Engineer: A tyrosine in one of the target's loops sits where the binder's second and third helices both reach it. The target is a DUF6438 domain-containing protein from Chryseobacterium, and the binder is a 74-residue minibinder.

Target sequence: MKNTLLIVILFSFIGCTQENPKFDKIIYKTTSCFGTCPTYYLQINSDKTFQLFAEEVFKDDFSIYGYELDSSKMGYFKGKLDDATFQNLNKKIQKISEPNYKYYNDGFITDTPTITLVIQRGGDKTCYQTNYPTDNFRIHVLNFLNKICKGTTAKGEKFKTDYKFDCY

Starting binder: MSEAEELYRELERSTDDPEFSEGLRELYREFRERIEEAERSGGEDAEELIEAIEEEMLRFLRAIRARYLARRRR

Predicted structure:
Amino acid sequence: MKNTLLIVILFSFIGCTQENPKFDKIIYKTTSCFGTCPTYYLQINSDKTFQLFAEEVFKDDFSIYGYELDSSKMGYFKGKLDDATFQNLNKKIQKISEPNYKYYNDGFITDTPTITLVIQRGGDKTCYQTNYPTDNFRIHVLNFLNKICKGTTAKGEKFKTDYKFDCY
Amino acid sequence: MSEAEELYRELERSTDDPEFSEGLRELYREFRERIEEAERSGGEDAEELIEAIEEEMLRFLRAIRARYLARRRR
């Protein structure tokens, strides 16, 4: 009975798992830069929910003359991605075939933000960390995640949390 | 002309530092190559990918402007 029920349940879930998301959790983190780069800590879960900590957000992005913080866009936010946005994210993540731990070390580009993307699947983590994406699909994915952060903070709605984000 | 291209031209015109100009030009060329590659191979997704590359280029150009202006202030 238990083995038969387990087999039937596993068979049904096996059929459904071909359409499961490619990740359990995604973590997107940015760092400060020389200038007014926003700093975000974003976690997206497989159930389409997300949490965002916007640590420093400025009224005028990427300016050395406007270091005025925009407190209405800072703090803790949460939400749920609509189905279309989540499906688009899954498609973009599936196109990333290899981990990327590259740093752009060109002396011309210094003090640019470091971007970290962690993709968790089951017990495994894949970490991408770069200050200059070298893969067009990585650029596409990272820019997409940044837009989620900006859109979330633009609403100005916050919540209180003691949630701590995972590995960076 | 995209916002990223406008900023590149502005930076190119505003500097008299040959090393900065050379680095800026090389970075711009690298992004242009990525855009051209996306045009050749992107299919239905080409427009979205090109937009993402241009937005990323704009982010880097803004960071470079901030660093360049900070150096000149000192």

What surrounds that tyrosine?

Analyst: It is the target's Tyr132, part of a loop surface with Phe108, Ile109 and Thr112. The binder also reaches a helical region of the target bearing His140, Lys92, Lys95 and Lys147. All the structures and binding effects here are computed predictions, not laboratory measurements. Each trial starts from the parent, the best design so far.

Engineer: What happens on changing the binder's Phe60 to Tyr?

Analyst: It is predicted to stabilize the complex greatly, and is carried forward. This helix 3 ring still lies against the target's Ile109, Thr112, Tyr132 and Pro133, and now hydrogen-bonds to the backbone of Asn131. A hydroxyl may help an aromatic ring fit beside polar backbone, though the bond itself need not be the cause.

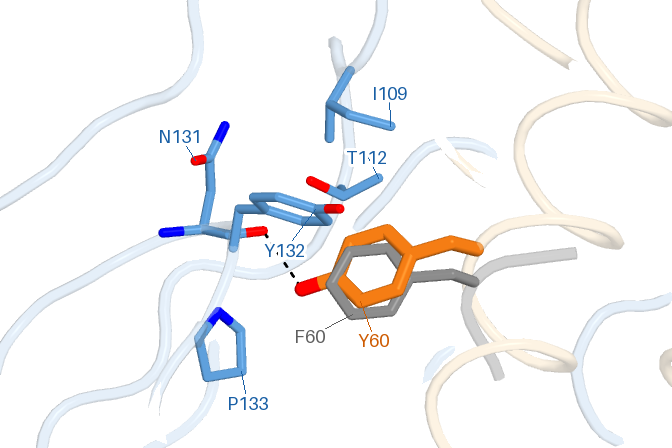
Phe60 to Tyr, with the old side chain gray, the new one orange, and target residues including Asn131 and Tyr132 blue. These views use one predicted model apiece and draw its polar contacts as dashes; the text follows the consensus of the predictions, so the two can differ.

Engineer: And Glu48 to Asn, Arg67 to Gln and Ala70 to Leu?

Analyst: Together they are predicted to destabilize the complex severely, so the parent stays. The variant cannot be placed reliably. In the parent, Glu48 pairs with target Lys92, Arg67 hydrogen-bonds to target Phe108 and Thr110, and Ala70 rests on target Phe34. Shortened polar side chains or crowding could be responsible.

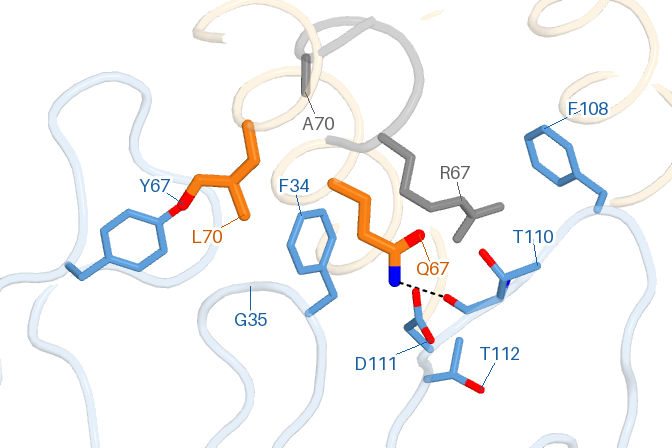
Arg67 to Gln and Ala70 to Leu, with target Phe34, Phe108 and Thr110.

Engineer: What about Ala63 to Ile?

Analyst: This mutation is predicted to stabilize the complex strongly, and joins the parent. Alanine, on helix 3, only grazes the target's Thr112, whereas isoleucine packs against it and reaches Cys33 and Cys37. The larger nonpolar side chain probably fills an underused space. Elsewhere, binder Arg34 gains a hydrogen bond to target Tyr132.

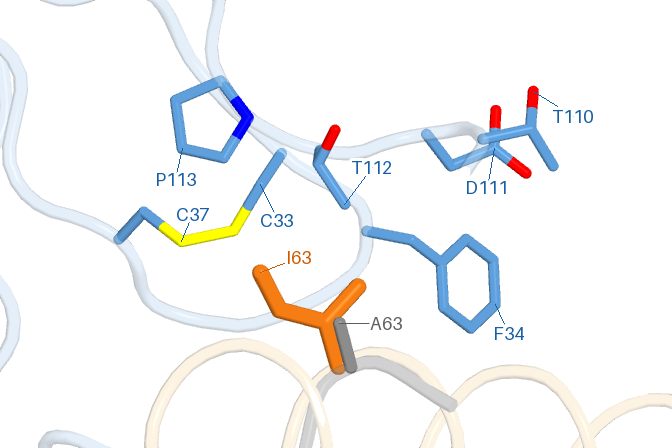
Ala63 to Ile, with target Cys33, Cys37 and Thr112.

Engineer: How do Glu48 to Asp, Ile53 to Pro and Ala70 to Ile fare?

Analyst: They are predicted to destabilize the complex greatly, and are dropped. The shorter Asp48 keeps target His140 but loses the salt bridge to Lys92. Pro53 touches target Asn136, yet proline tends to disrupt a helix. Ile70 still meets target Phe34. The lost bridge and the proline are plausible causes, but neither is isolated.

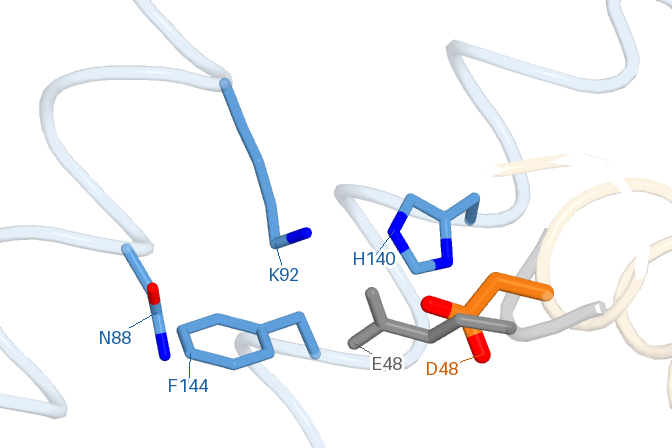
Glu48 to Asp, with target Lys92 and His140.

Engineer: Take Ala52 to Gln, Glu55 to Asp and Arg62 to Lys.

Analyst: That set is predicted to destabilize the complex sharply, leaving the parent in place. Gln52 loses alanine's close packing on the target's His140 and Asn143, while Asp55 gives up glutamate's bonds to target Asn143 and Lys147. Lys62 adds a salt bridge to target Asp61, apparently too little to compensate.

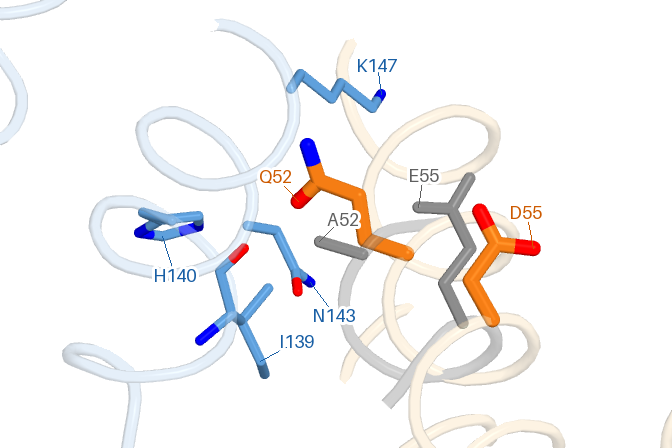
Ala52 to Gln and Glu55 to Asp, with target His140, Asn143 and Lys147.

Engineer: What does Tyr60 to Leu do?

Analyst: Predicted stability is about unchanged, and tyrosine stays. Leucine keeps the target's Thr112 and Tyr132 but loses Ile109 and the bond to Asn131. That bond is therefore dispensable in this parent, and the contacts do not explain why leucine matches tyrosine when phenylalanine falls short.

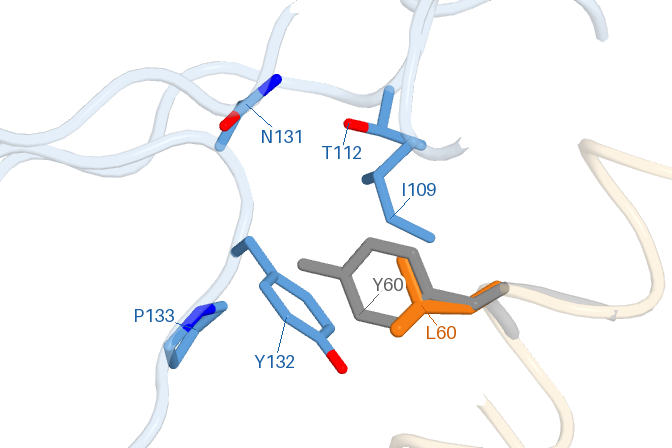
Tyr60 to Leu, with target Ile109, Thr112, Asn131 and Tyr132.

Engineer: And Leu24 to Glu, Asp45 to Asn and Ile63 to Val?

Analyst: The combination is predicted to destabilize the complex heavily, and is discarded. In the binder's loop, neutral Asn45 loses the salt bridge to target Lys95. The smaller Val63 picks up target Asp111 but no longer reaches Cys37. Glu24 loses leucine's faint touch on target Phe108, and binder Phe20 and Ile64 also leave that ring, perhaps because a charge disturbs the nonpolar cluster.

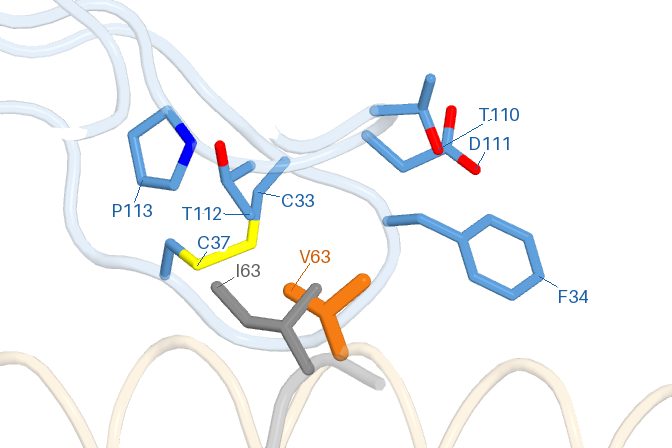
Ile63 to Val, with target Cys33, Cys37, Asp111 and Thr112.

Engineer: What comes of Phe31 to Tyr, Ser41 to Arg and Leu49 to Met?

Analyst: They are predicted to stabilize the complex, and all three enter the parent. On helix 2, Tyr31 stays against target Tyr132, and Arg41 reaches target Phe137 where serine has no lasting contact. On helix 3, Met49 keeps the target's Asn136 and His140 and adds Phe137. Covering that ring with long, flexible side chains may be the benefit, though no single mutation can take credit.

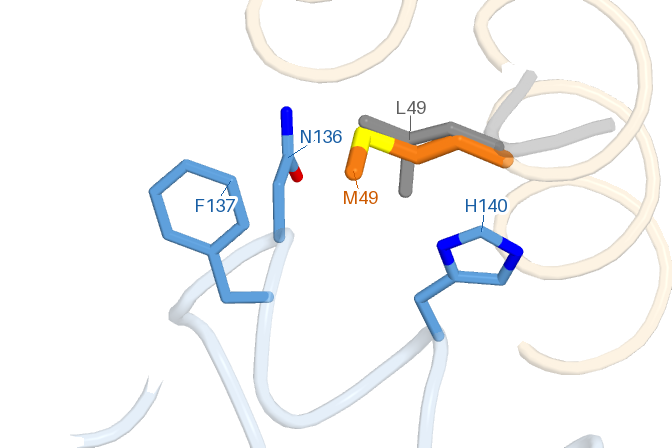
Leu49 to Met, with target Asn136, Phe137 and His140.

Engineer: How about Ala38 to Leu, Glu48 to Gln and Ala52 to Asn?

Analyst: These are predicted to destabilize the complex greatly, and are not kept. No dependable binding arrangement emerges. Judging from the parent, Gln48 removes the charge facing target Lys92, while larger residues at binder positions 38 and 52 may crowd the target's Asn136 and His140.

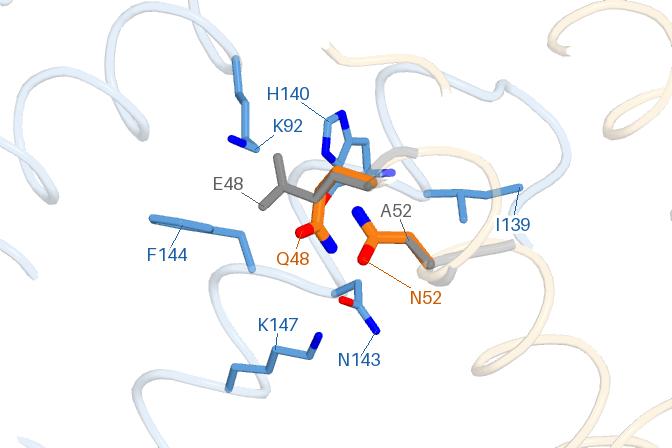
Ala52 to Asn and Glu48 to Gln, laid onto the parent's pose, with target Lys92, His140 and Asn143.

Engineer: And Met49 to Tyr, Arg65 to Ile and Arg67 to Phe?

Analyst: This trial is predicted to destabilize the complex strongly, so the parent stands. Tyr49 gains a hydrogen bond to target Lys95 but leaves Asn136, and Ile65 meets target Ile64. Phe67 packs against the target's Phe34, Thr110 and Asp111 without arginine's hydrogen bonds to Phe108 and Thr110. Added packing may be a poor substitute for those bonds.

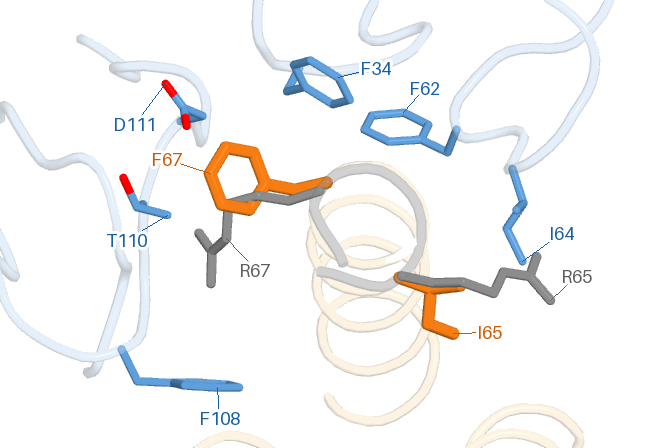
Arg67 to Phe and Arg65 to Ile, with target Phe34, Ile64 and Thr110.

Engineer: What follows from Arg41 to Leu, Glu51 to Lys and Arg62 to Ala?

Analyst: The complex is predicted to be about as stable as before, and the parent is retained. Leu41 covers target Phe137 as arginine does. Lys51 loses only a marginal contact with target Lys147, and Ala62 largely withdraws from target Phe62. These positions look tolerant, although opposing effects could cancel.

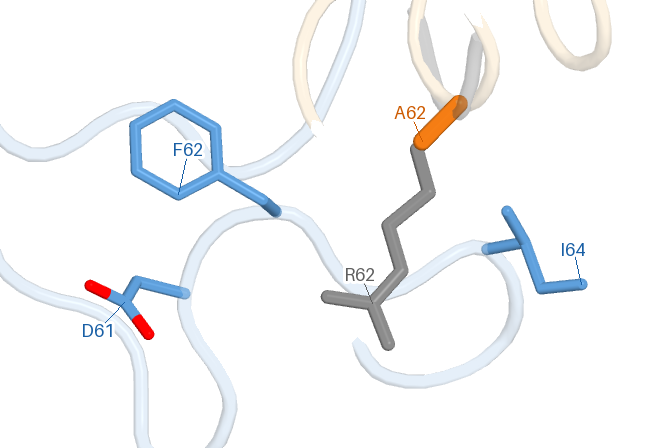
Arg62 to Ala, with target Asp61, Phe62 and Ile64.

Engineer: What about Ala38 to Thr alone?

Analyst: It is predicted to destabilize the complex, so alanine stays. Either residue only brushes target Asn136, but binder Arg34, a turn away on helix 2, loses its hydrogen bonds to the target's Thr134 and Asn136. The branched threonine may shift that stretch of helix.

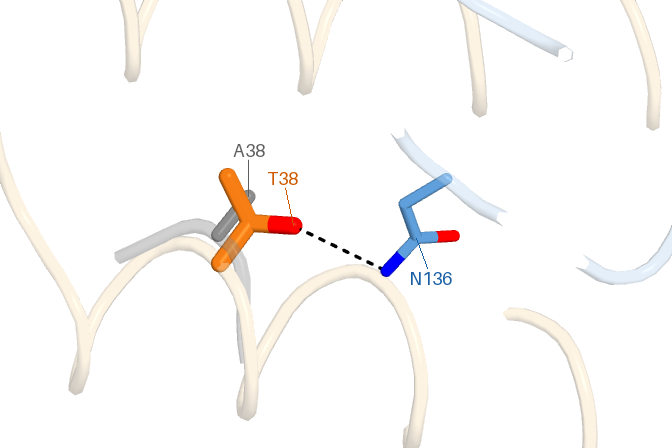
Ala38 to Thr, with target Asn136.

Engineer: And Leu69 to Lys?

Analyst: Predicted stability hardly moves, and leucine remains. Lysine gives up the contact with target Ile64, suggesting that this packing, late in helix 3, contributes little.

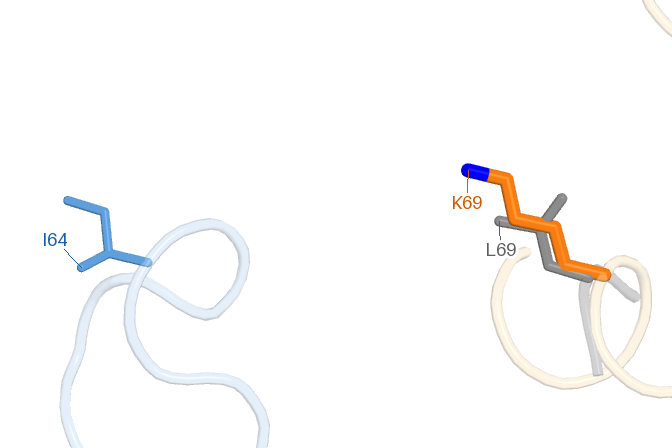
Leu69 to Lys, with target Ile64.

Engineer: Consider Ala52 to Tyr, Glu56 to Tyr and Ile63 to Tyr.

Analyst: They are predicted to destabilize the complex severely, and are set aside. The variant's placement is uncertain. In the parent, all three positions already lie against the target: Ala52 at His140, Glu56 at Pro133 and Ile139, and Ile63 at the cysteines. There is probably too little room for all those rings.

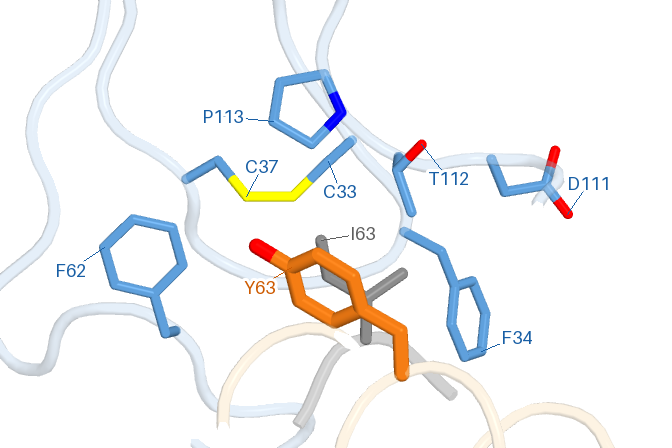
Ile63 to Tyr, with target Cys33, Phe34, Cys37 and Thr112.

Engineer: How do Leu24 to Val, Glu37 to Phe and Arg67 to Tyr compare?

Analyst: They are predicted to destabilize the complex, and the parent is kept. Binder positions 24 and 37 remain at the fringe of the interface. Tyr67 holds on to target Phe34 but loses the hydrogen bonds to Phe108 and Thr110, and binder Arg34 loses its bond to target Tyr132. Those polar losses are a plausible explanation.

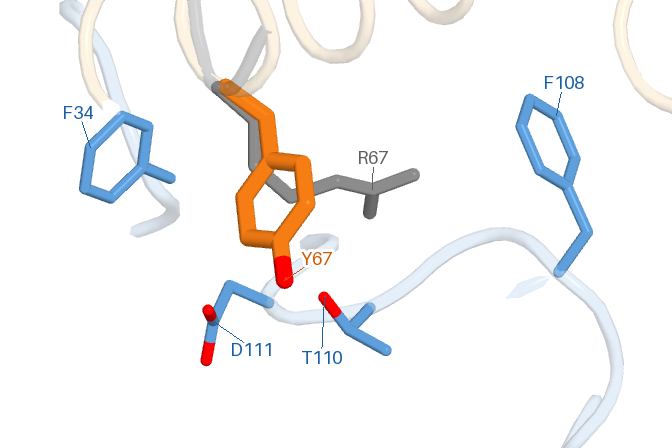
Arg67 to Tyr, with target Phe34, Phe108 and Thr110.

Engineer: What does Ile53 to Val do?

Analyst: It leaves predicted stability essentially level, and isoleucine stays. The shorter side chain loosens its contact with target Asn136, and binder Tyr60 slips off target Pro133, apparently at little cost.

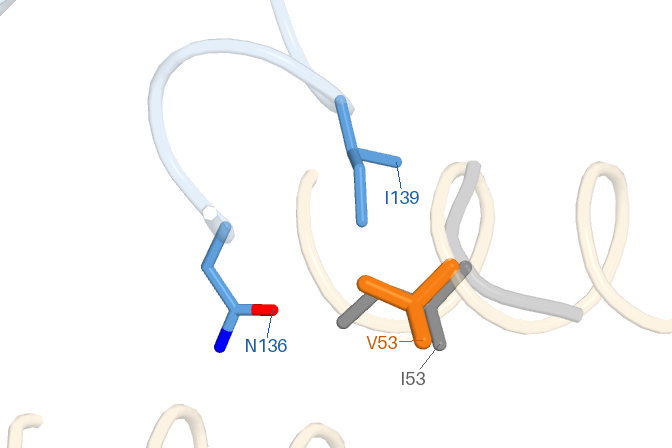
Ile53 to Val, with target Asn136 and Ile139.

Engineer: Which design comes out best overall?

Analyst: The one carrying Phe31 to Tyr, Ser41 to Arg, Leu49 to Met, Phe60 to Tyr and Ala63 to Ile. Together these are predicted to stabilize the complex greatly relative to the start, with a confidently modelled interface.

Final binder: MSEAEELYRELERSTDDPEFSEGLRELYREYRERIEEAERRGGEDAEEMIEAIEEEMLRYLRIIRARYLARRRR

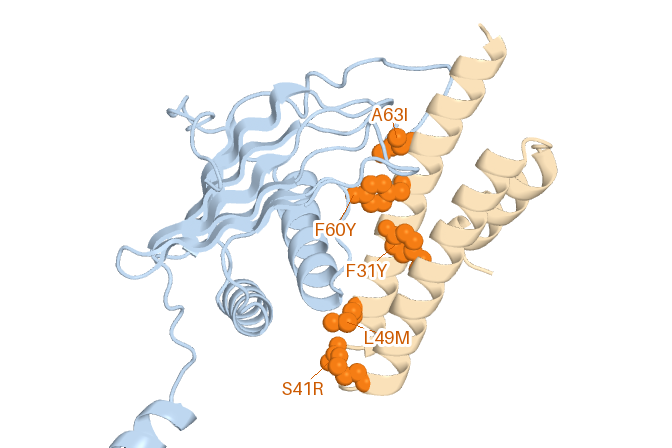
The final complex, with the target pale blue, the binder pale orange, and side chains that differ from the start as orange spheres.

Engineer: So what does this target want from a binder?

Analyst: The clearest predicted gains lie on helix 3. The predictions favor isoleucine at binder position 63, against the target's Cys33, Phe34, Cys37 and Thr112, and tyrosine over phenylalanine at 60, beside target Tyr132. Leucine does about as well at 60 once Ile63 is present.

On the less direct evidence of grouped mutations, they favor long side chains at binder positions 41 and 49 over target Phe137, and arginine at 67 to hydrogen-bond with the target's Phe108 backbone and Thr110. They also favor keeping binder Asp45, Glu48 and Glu55 opposite target Lys95, Lys92 and Lys147, respectively. Alanine is preferred at binder position 52, close against the target, and at 38, where it seems to preserve the hydrogen bonds of neighboring Arg34.

Binder positions 51, 62 and 69 appear more forgiving. The predictions argue against designs that shorten or neutralize the lysine-facing acids, put proline inside helix 3, swap Arg67 for an aromatic ring, or add bulk where the fit is already close.